The target is a eukaryotic ACB (acyl-CoA-binding) domain-containing protein, and the sequence used here may be just one domain of it.

Target sequence: MTMADFEAAAAKAKTFTSLSNEQMLDLYKHYKQATVGDCNTDRPGMFDMKGRAKWDAWNSVKGMPQEEAKTKYIAVVNSL

The site spans two stretches of the target. One includes loop residues Phe16, Thr17, Leu19 and Ser20 and helical residues Asn21, Met24 and Leu25. The other includes loop residues Arg43, Met46 and Phe47 and helical residues Met49, Lys50, Arg52, Ala53, Lys54 and Asp56.

The binder is a nanobody (VHH), numbered sequentially along its chain rather than by an antibody scheme.

Starting sequence: QLQLVESGGGLVQPGGSLRLSCAASGFTFSSIYDAWVRQPHGKGLEYIATINAATGSAYYSDSVKGRFTISRDNAKNTLYLQMNSLKPEDTAMYYCARLVVEDGEFKIYKGQGTQVTVSS

Modelled complex:
Amino acid sequence: MTMADFEAAAAKAKTFTSLSNEQMLDLYKHYKQATVGDCNTDRPGMFDMKGRAKWDAWNSVKGMPQEEAKTKYIAVVNSL
Amino acid sequence: QLQLVESGGGLVQPGGSLRLSCAASGFTFSSIYDAWVRQPHGKGLEYIATINAATGSAYYSDSVKGRFTISRDNAKNTLYLQMNSLKPEDTAMYYCARLVVEDGEFKIYKGQGTQVTVSS
Repeated sequence: MTMADFEAAAAKAKTFTSLSNEQMLDLYKHYKQATVGDCNTDRPGMFDMKGRAKWDAWNSVKGMPQEEAKTKYIAVVNSL
Repeated sequence: QLQLVESGGGLVQPGGSLRLSCAASGFTFSSIYDAWVRQPHGKGLEYIATINAATGSAYYSDSVKGRFTISRDNAKNTLYLQMNSLKPEDTAMYYCARLVVEDGEFKIYKGQGTQVTVSS
């Protein structure tokens, strides 16, 4: 897998319009783990619904190597 | 086509109780998080309760903690707010809100509201 393959997948993902809640969170968590690594921020406040949904998904893949996250991100995009 | 419809509001005396409902109309619809939000006349919105749709974990503002209970009926796709020990300061328009994915984005839908008036 190359950096170009990951960037191409990210560009393709921006075109999706019919994602389920689960599909969107799968894309988001692997993207964050691939680009940043382990979740490194505090959990957002209890009334920040969007922030909490994103944070919880990203934190759930804590420990996944960044190269594995890139591979999984590409696989999720290609399955869609 | 997602529509949230609140019901169950009305006029009640201090110390009374009401149960609010929020139903989706149209196609079956799921959420990531749900919330109840209220707006006293002429004031800003106040989030008062949220619930994680997957875990059932609920969170409350200090102003309602111990008096209000948020819950979901997953089979009916309906959100509830049980309001006990109501006070005049609870008088507000009450809205339900849902976090979903639509058109590839995280979106929050809010209903049109139901009026709760607590007055002697």

All structures and binding outcomes here are computed predictions, with no affinity measurements behind them. Each variant is built on the best design so far, called the template, and is compared with it.

In our computational screen, I108Y is predicted to weaken binding greatly. Binder Ile108 rests against target Met49, whereas the tyrosine variant cannot be placed reliably on the target. Binder Tyr33, Ala35 and Leu99 surround the same methionine, so there may be too little room for an aromatic ring. Ile108 stays.

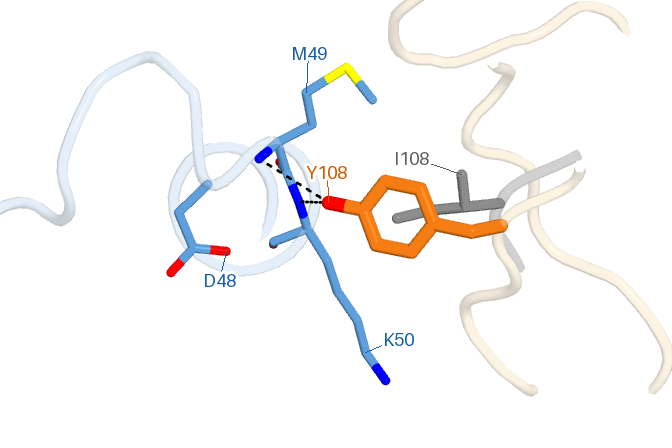
I108Y beside target Asp48, Met49 and Lys50, with the old side chain in gray, the new one in orange and target residues in blue. Here and below, any dashes link polar atoms that lie close in one sampled model; the description keeps to bonds found in a majority of the models.

The modeled complex suggests that Y59L/V101I loosens binding relative to the template. Binder Tyr59 lies against target Met46, while binder Val101 contacts target Leu19, Ser20, Asn21 and Met24 and makes a backbone hydrogen bond to Asn21. The variant has no dependable bound structure. Both replacements are hydrophobic, so shape may be the problem, but their effects cannot be separated. Neither is kept.

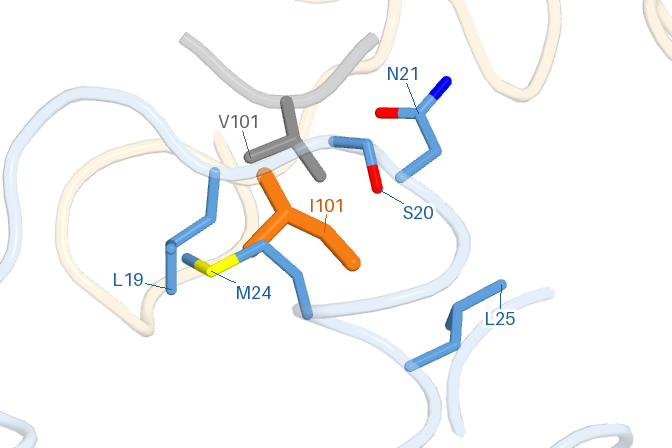
V101I with target Leu19, Ser20, Asn21, Met24 and Leu25.

It seems from the prediction that S57T/D103G, placed in the template, is favorable to binding. Binder position 57 has no persistent target contact as either serine or threonine. Binder Asp103 shares a backbone-to-backbone hydrogen bond with target Thr17, whereas Gly103 only grazes Phe16 and Thr17. Elsewhere, binder Thr50 gains contact with target Met49. Glycine may let the loop settle differently, but neither mutation can be credited alone. Both enter the template.

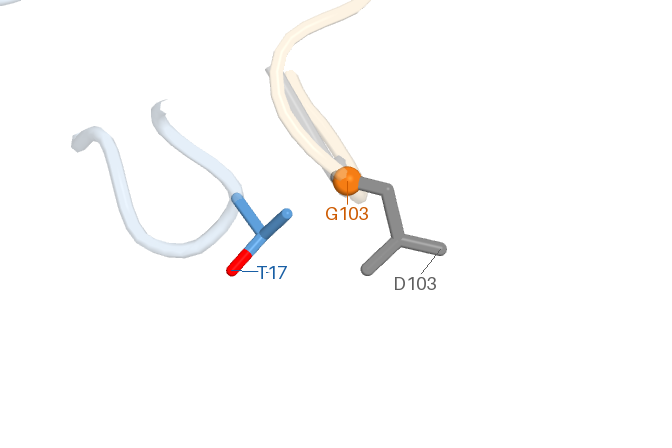
D103G beside target Thr17.

For the F29M/L99D variant, predicted binding deteriorates sharply. In the template, binder Phe29 sits against target Leu19 and Ser20, and binder Leu99 against target Met49 and Lys50. No reliable complex emerges for the variant. Although aspartate might seem a good partner for Lys50, burying a charge beside Met49 is likely to be costly, and losing the ring at position 29 may also matter. Both mutations are dropped.

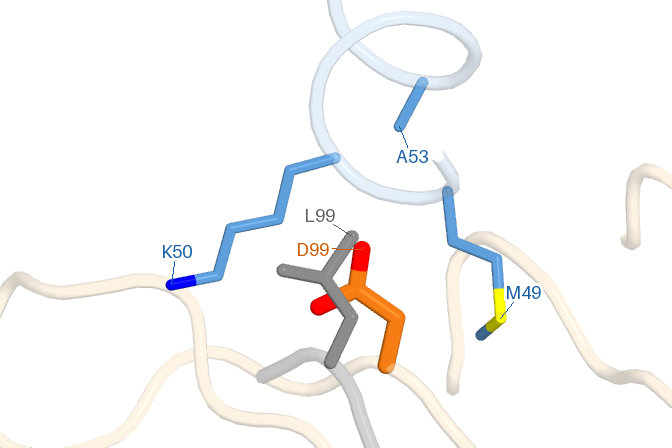
L99D with target Met49, Lys50 and Ala53.

Our model suggests that E102D enhances recognition of the target. The mutation shortens a binder loop side chain by one methylene and preserves its negative charge. Neither residue is in steady contact with the target, so the contacts do not explain the gain. Asp102 is carried forward.

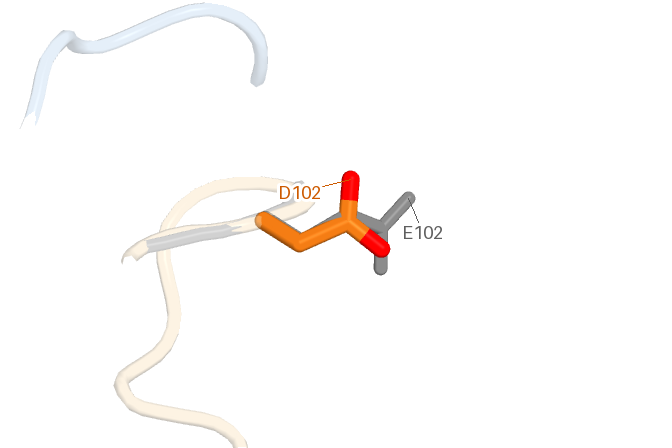
E102D, with no target residue near enough to be drawn.

In the computational screen, G103D is predicted to leave binding about the same. Both residues merely brush target Thr17, and the restored aspartate does not recover its earlier backbone hydrogen bond. With Thr57 and Asp102 in place, the binder appears to have no particular need for glycine here. The template retains Gly103.

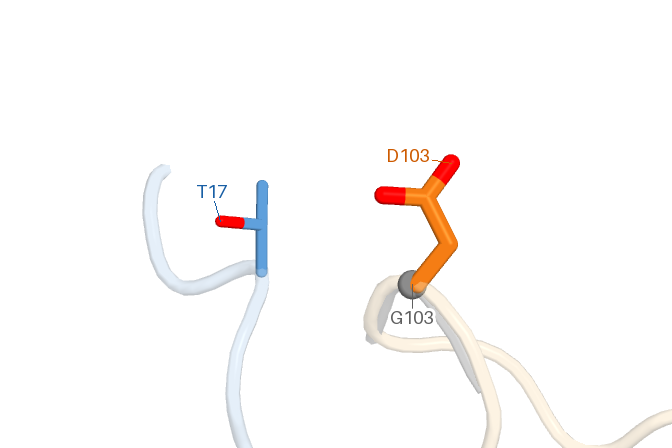
G103D beside target Thr17.

The modeled complex suggests that D34V loosens binding compared with the template. Binder position 34 makes only glancing contact with target Met49 either way, but its surroundings shift. Binder Tyr33 gains hydrogen bonds to target Arg43 and Asp56, and the binder's Leu99 backbone gains one to target Asn21. Meanwhile, binder Ser30 and Val101 lose their backbone bonds to Asn21, and binder Thr50 leaves Met49. The new bonds apparently do not repay these losses, and Asp34 stays.

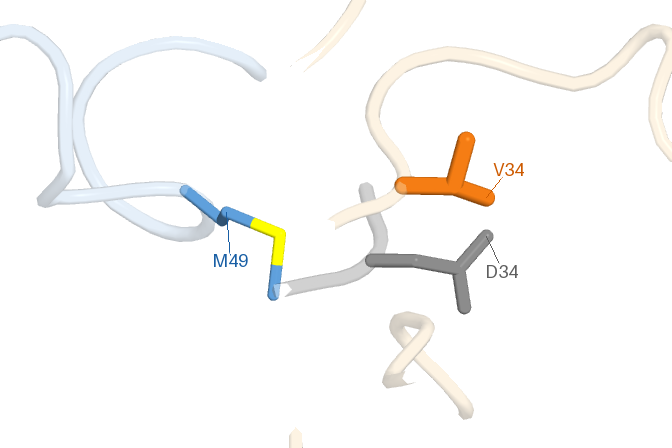
D34V beside target Met49.

Placed in the template, Y33R/R98W seems favorable to modeled binding. Binder Tyr33 lies against target Met49, Arg52 and Ala53. Arg33 keeps the Met49 and Arg52 contacts and forms a salt bridge with target Asp56, though it also approaches the like charges of target Arg43 and Arg52. Binder Thr50 loses its contact with Met49 and its hydrogen bond to the target's Met46 backbone. Binder position 98 has no lasting target contact before or after, but tryptophan could influence loop shape, so the gain belongs to the pair. Both are carried forward.

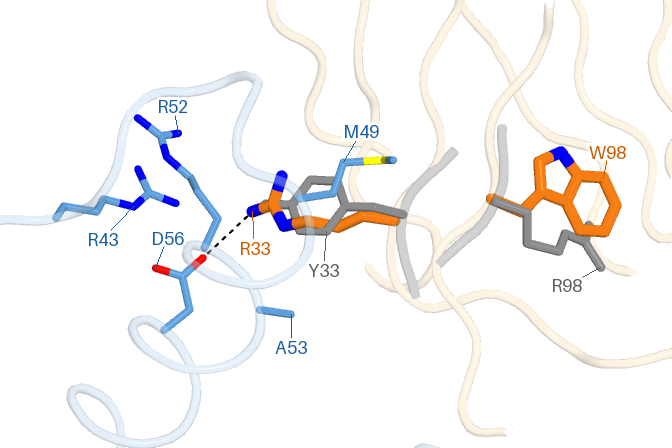
Y33R/R98W with target Arg43, Met49, Arg52, Ala53 and Asp56.

For the R33K variant, binding is expected to persist essentially unchanged. Lysine lies along target Met49, Arg52 and Ala53, with neither the Asp56 salt bridge nor the close approach to like charges. Binder Ser31 also gains a backbone hydrogen bond to target Asn21. Lost attraction and relieved repulsion may roughly cancel, and the salt bridge appears dispensable. Arg33 remains in the template.

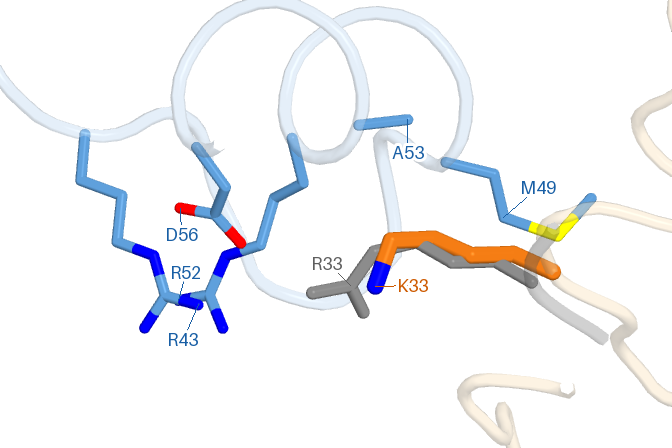
R33K with target Arg43, Met49, Arg52, Ala53 and Asp56.

Our model suggests that E105F does not appreciably affect recognition of the target. Glutamate and phenylalanine both just skim target Met24. Added hydrophobic surface probably offers little when it is not buried against a partner. Glu105 stays.

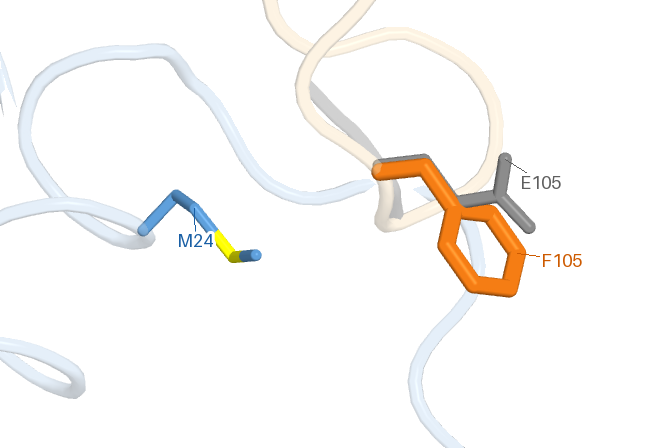
E105F beside target Met24.

Our computational screen predicts that R33F/Y59R weakens binding. Binder Phe33 contacts target Met49, Arg52 and Ala53 but cannot form the salt bridge to Asp56. Binder Arg59 preserves the tyrosine's contact with target Met46 while bringing a positive charge near target Arg43 and Arg52. That repulsion, with no compensating salt bridge, is a plausible cause, although either mutation could contribute. The template is unchanged.

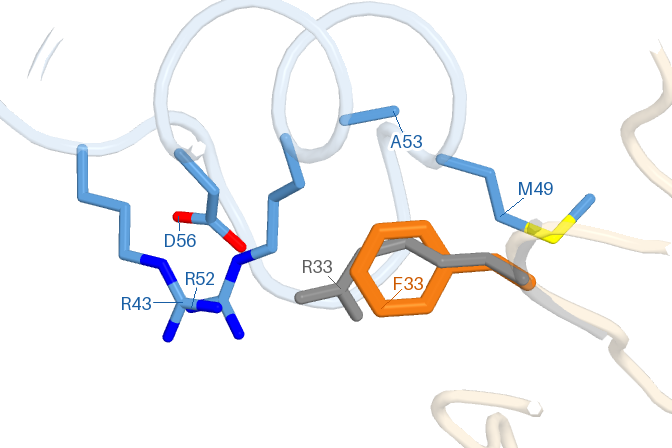
R33F with target Arg43, Met49, Arg52, Ala53 and Asp56.

Modeling suggests that A35F loosens binding severely relative to the template. The methyl group of binder Ala35 sits directly against target Met49, and with phenylalanine the binder finds no well-defined position on the target. The ring probably fills space that the methionine needs. Ala35 stays.

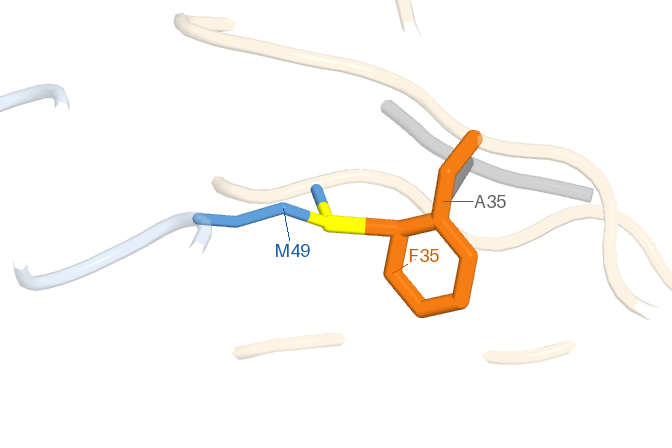
A35F beside target Met49.

It seems that G103D, now placed in a template carrying Arg33 and Trp98, is inconsequential for predicted binding. Contact with target Thr17 is marginal for both residues. Binder Arg33 picks up contact with target Ala53, without evident benefit. Gly103 is retained.

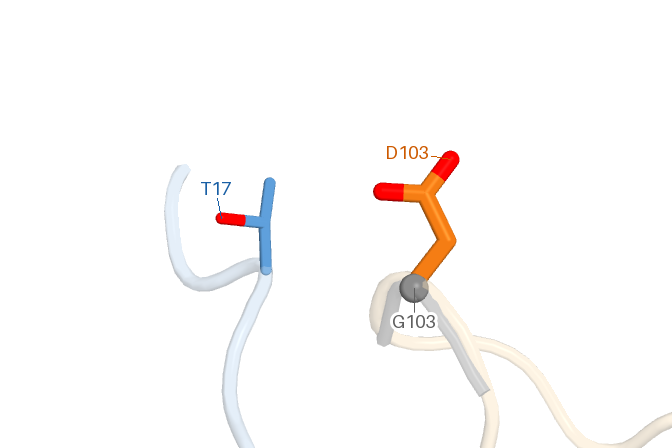
G103D with target Thr17.

For the R33G/G104F variant, computed binding deteriorates greatly. Binder Gly33 scarcely reaches target Met49 and gives up the arginine's contact with Arg52 and salt bridge with Asp56. Binder Gly104 only grazes target Phe16, Thr17 and Met24, whereas Phe104 settles against Ala13, Lys14, Leu19 and Met24. New packing at the edge of the site may be unable to replace a central side chain, or the loop may need glycine's flexibility at position 104. Neither mutation is kept.

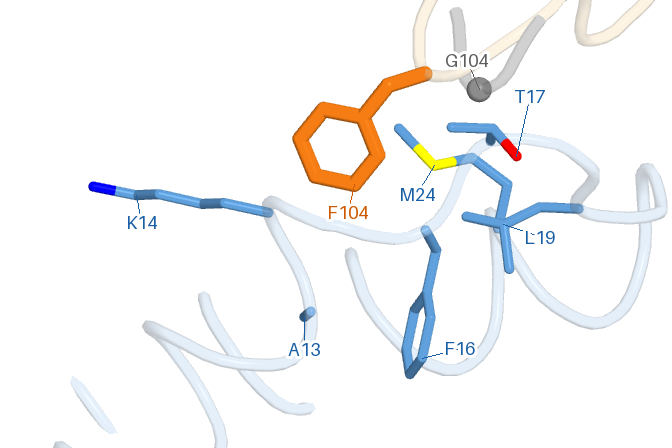
G104F with target Ala13, Lys14, Phe16, Thr17, Leu19 and Met24.

Our model suggests that Y59W strongly hinders recognition of the target. Tryptophan contacts target Met46 as tyrosine does, but binder Thr50 and Ser61 both lose contact with target Phe47. The larger ring may displace this target loop, preserving its own contact at its neighbors' expense. Tyr59 stays.

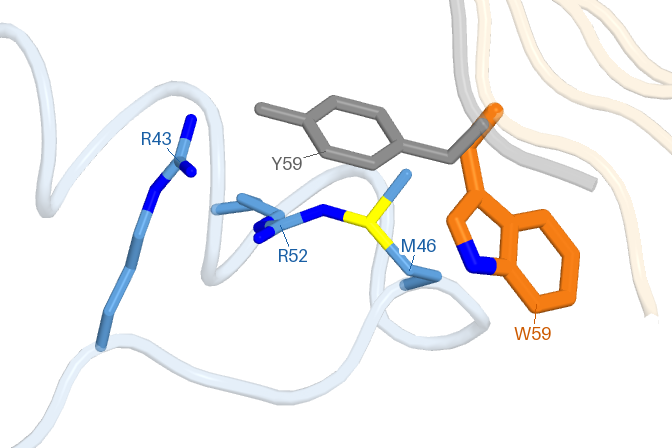
Y59W with target Arg43, Met46 and Arg52.

In our computational screen, T50Y/V101S is predicted to weaken binding sharply. In the template, binder Thr50 meets target Phe47, while binder Val101 nestles against target Leu19, Asn21 and Met24, with a backbone hydrogen bond to Asn21. The variant's bound arrangement is too uncertain to interpret. Tyrosine may crowd Phe47, serine may supply too little hydrophobic surface, or both. The pair is dropped.

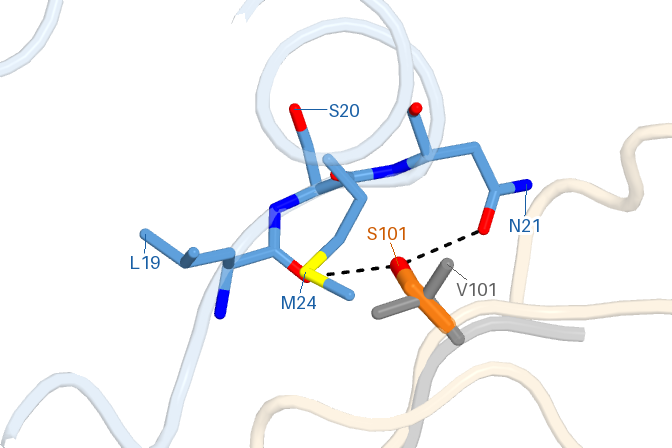
V101S with target Leu19, Ser20, Asn21 and Met24.

The modeled complex suggests that F29T tightens binding relative to the template. In this template, binder Phe29 no longer has a consistent target contact. Thr29 lightly touches target Asn21, and binder Arg33 gains contact with target Ala53. That same Ala53 contact brings no benefit with G103D, so these small changes do not clearly explain the improvement. Thr29 is carried forward.

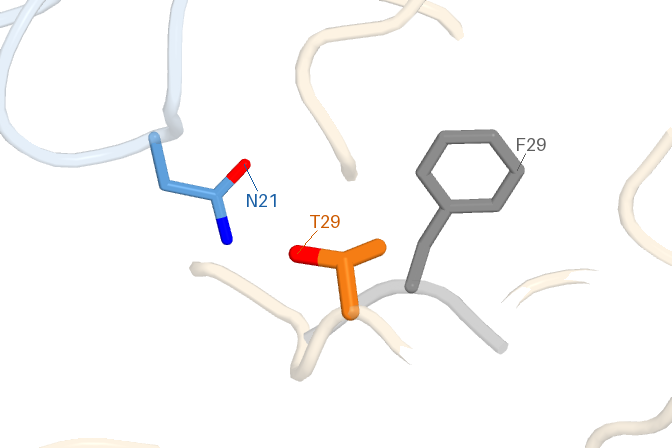
F29T beside target Asn21.

It seems that F106L, placed in the template, is unfavorable to predicted binding. Binder Phe106 bridges both stretches of the site, touching target Met24 and Leu25 on one side and Lys50 and Lys54 on the other. Leucine keeps the other contacts but loses Leu25, which suggests that the ring's reach is useful. Phe106 stays.

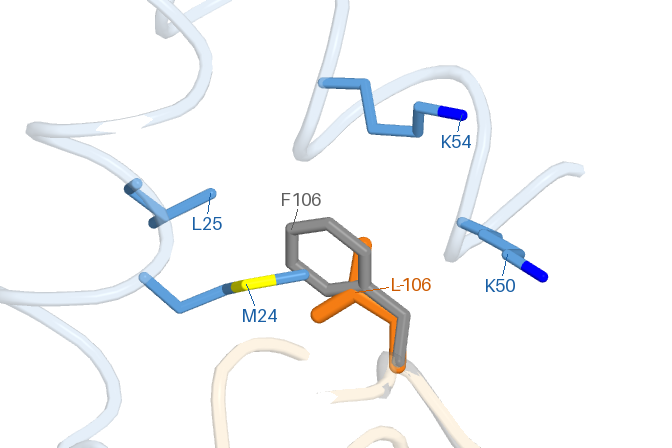
F106L with target Met24, Leu25, Lys50 and Lys54.

The best design overall carries F29T/Y33R/S57T/R98W/E102D/D103G. It is predicted to bind far better than the starting nanobody, and its interface is modeled with confidence.

Final sequence: QLQLVESGGGLVQPGGSLRLSCAASGFTTSSIRDAWVRQPHGKGLEYIATINAATGTAYYSDSVKGRFTISRDNAKNTLYLQMNSLKPEDTAMYYCAWLVVDGGEFKIYKGQGTQVTVSS

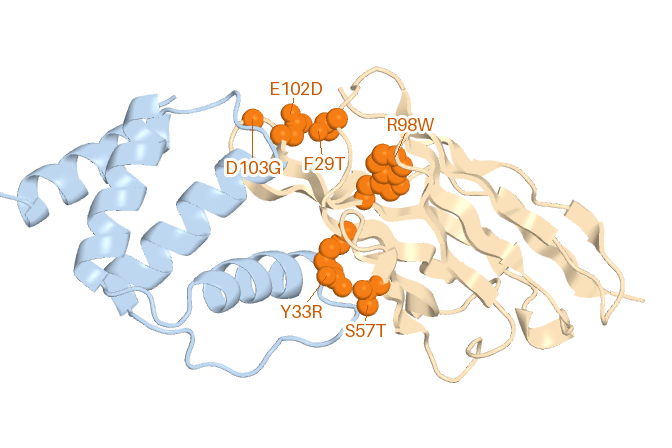
The whole final complex, with the target in pale blue, the binder in pale orange and side chains that differ from the start as orange spheres.

The predictions favor a binder that fits closely around target Met49, with a small side chain at binder position 35 and aliphatic ones at 99 and 108. At binder position 33 they favor a long, positively charged side chain that can lie along target Met49 and Arg52. Arginine reaches target Asp56, but lysine does about as well without that salt bridge. Target Met46 is best served by binder Tyr59 among the residues tried, while binder Tyr47, Thr50 and Ser61 hold target Phe47.

Across the site, the favored design places binder Ile32 against target Asn21 and Leu25, and binder Val101 against target Leu19, Asn21 and Met24. The backbones of binder Ser30 and Val101 hydrogen-bond to Asn21, and the aromatic ring of binder Phe106 links the two stretches. Binder Thr29 and Asp102 are also favored despite little or no direct contact, while positions 103 and 105 tolerate the alternatives tried.

The predictions argue against aromatic bulk at binder positions 35 and 108, tryptophan at 59, valine at 34 and trimming Phe106 to leucine. On the less certain evidence of paired mutations, they also discourage a negative charge at 99, glycine at 33, tyrosine at 50, leucine or arginine at 59, and isoleucine or serine at 101.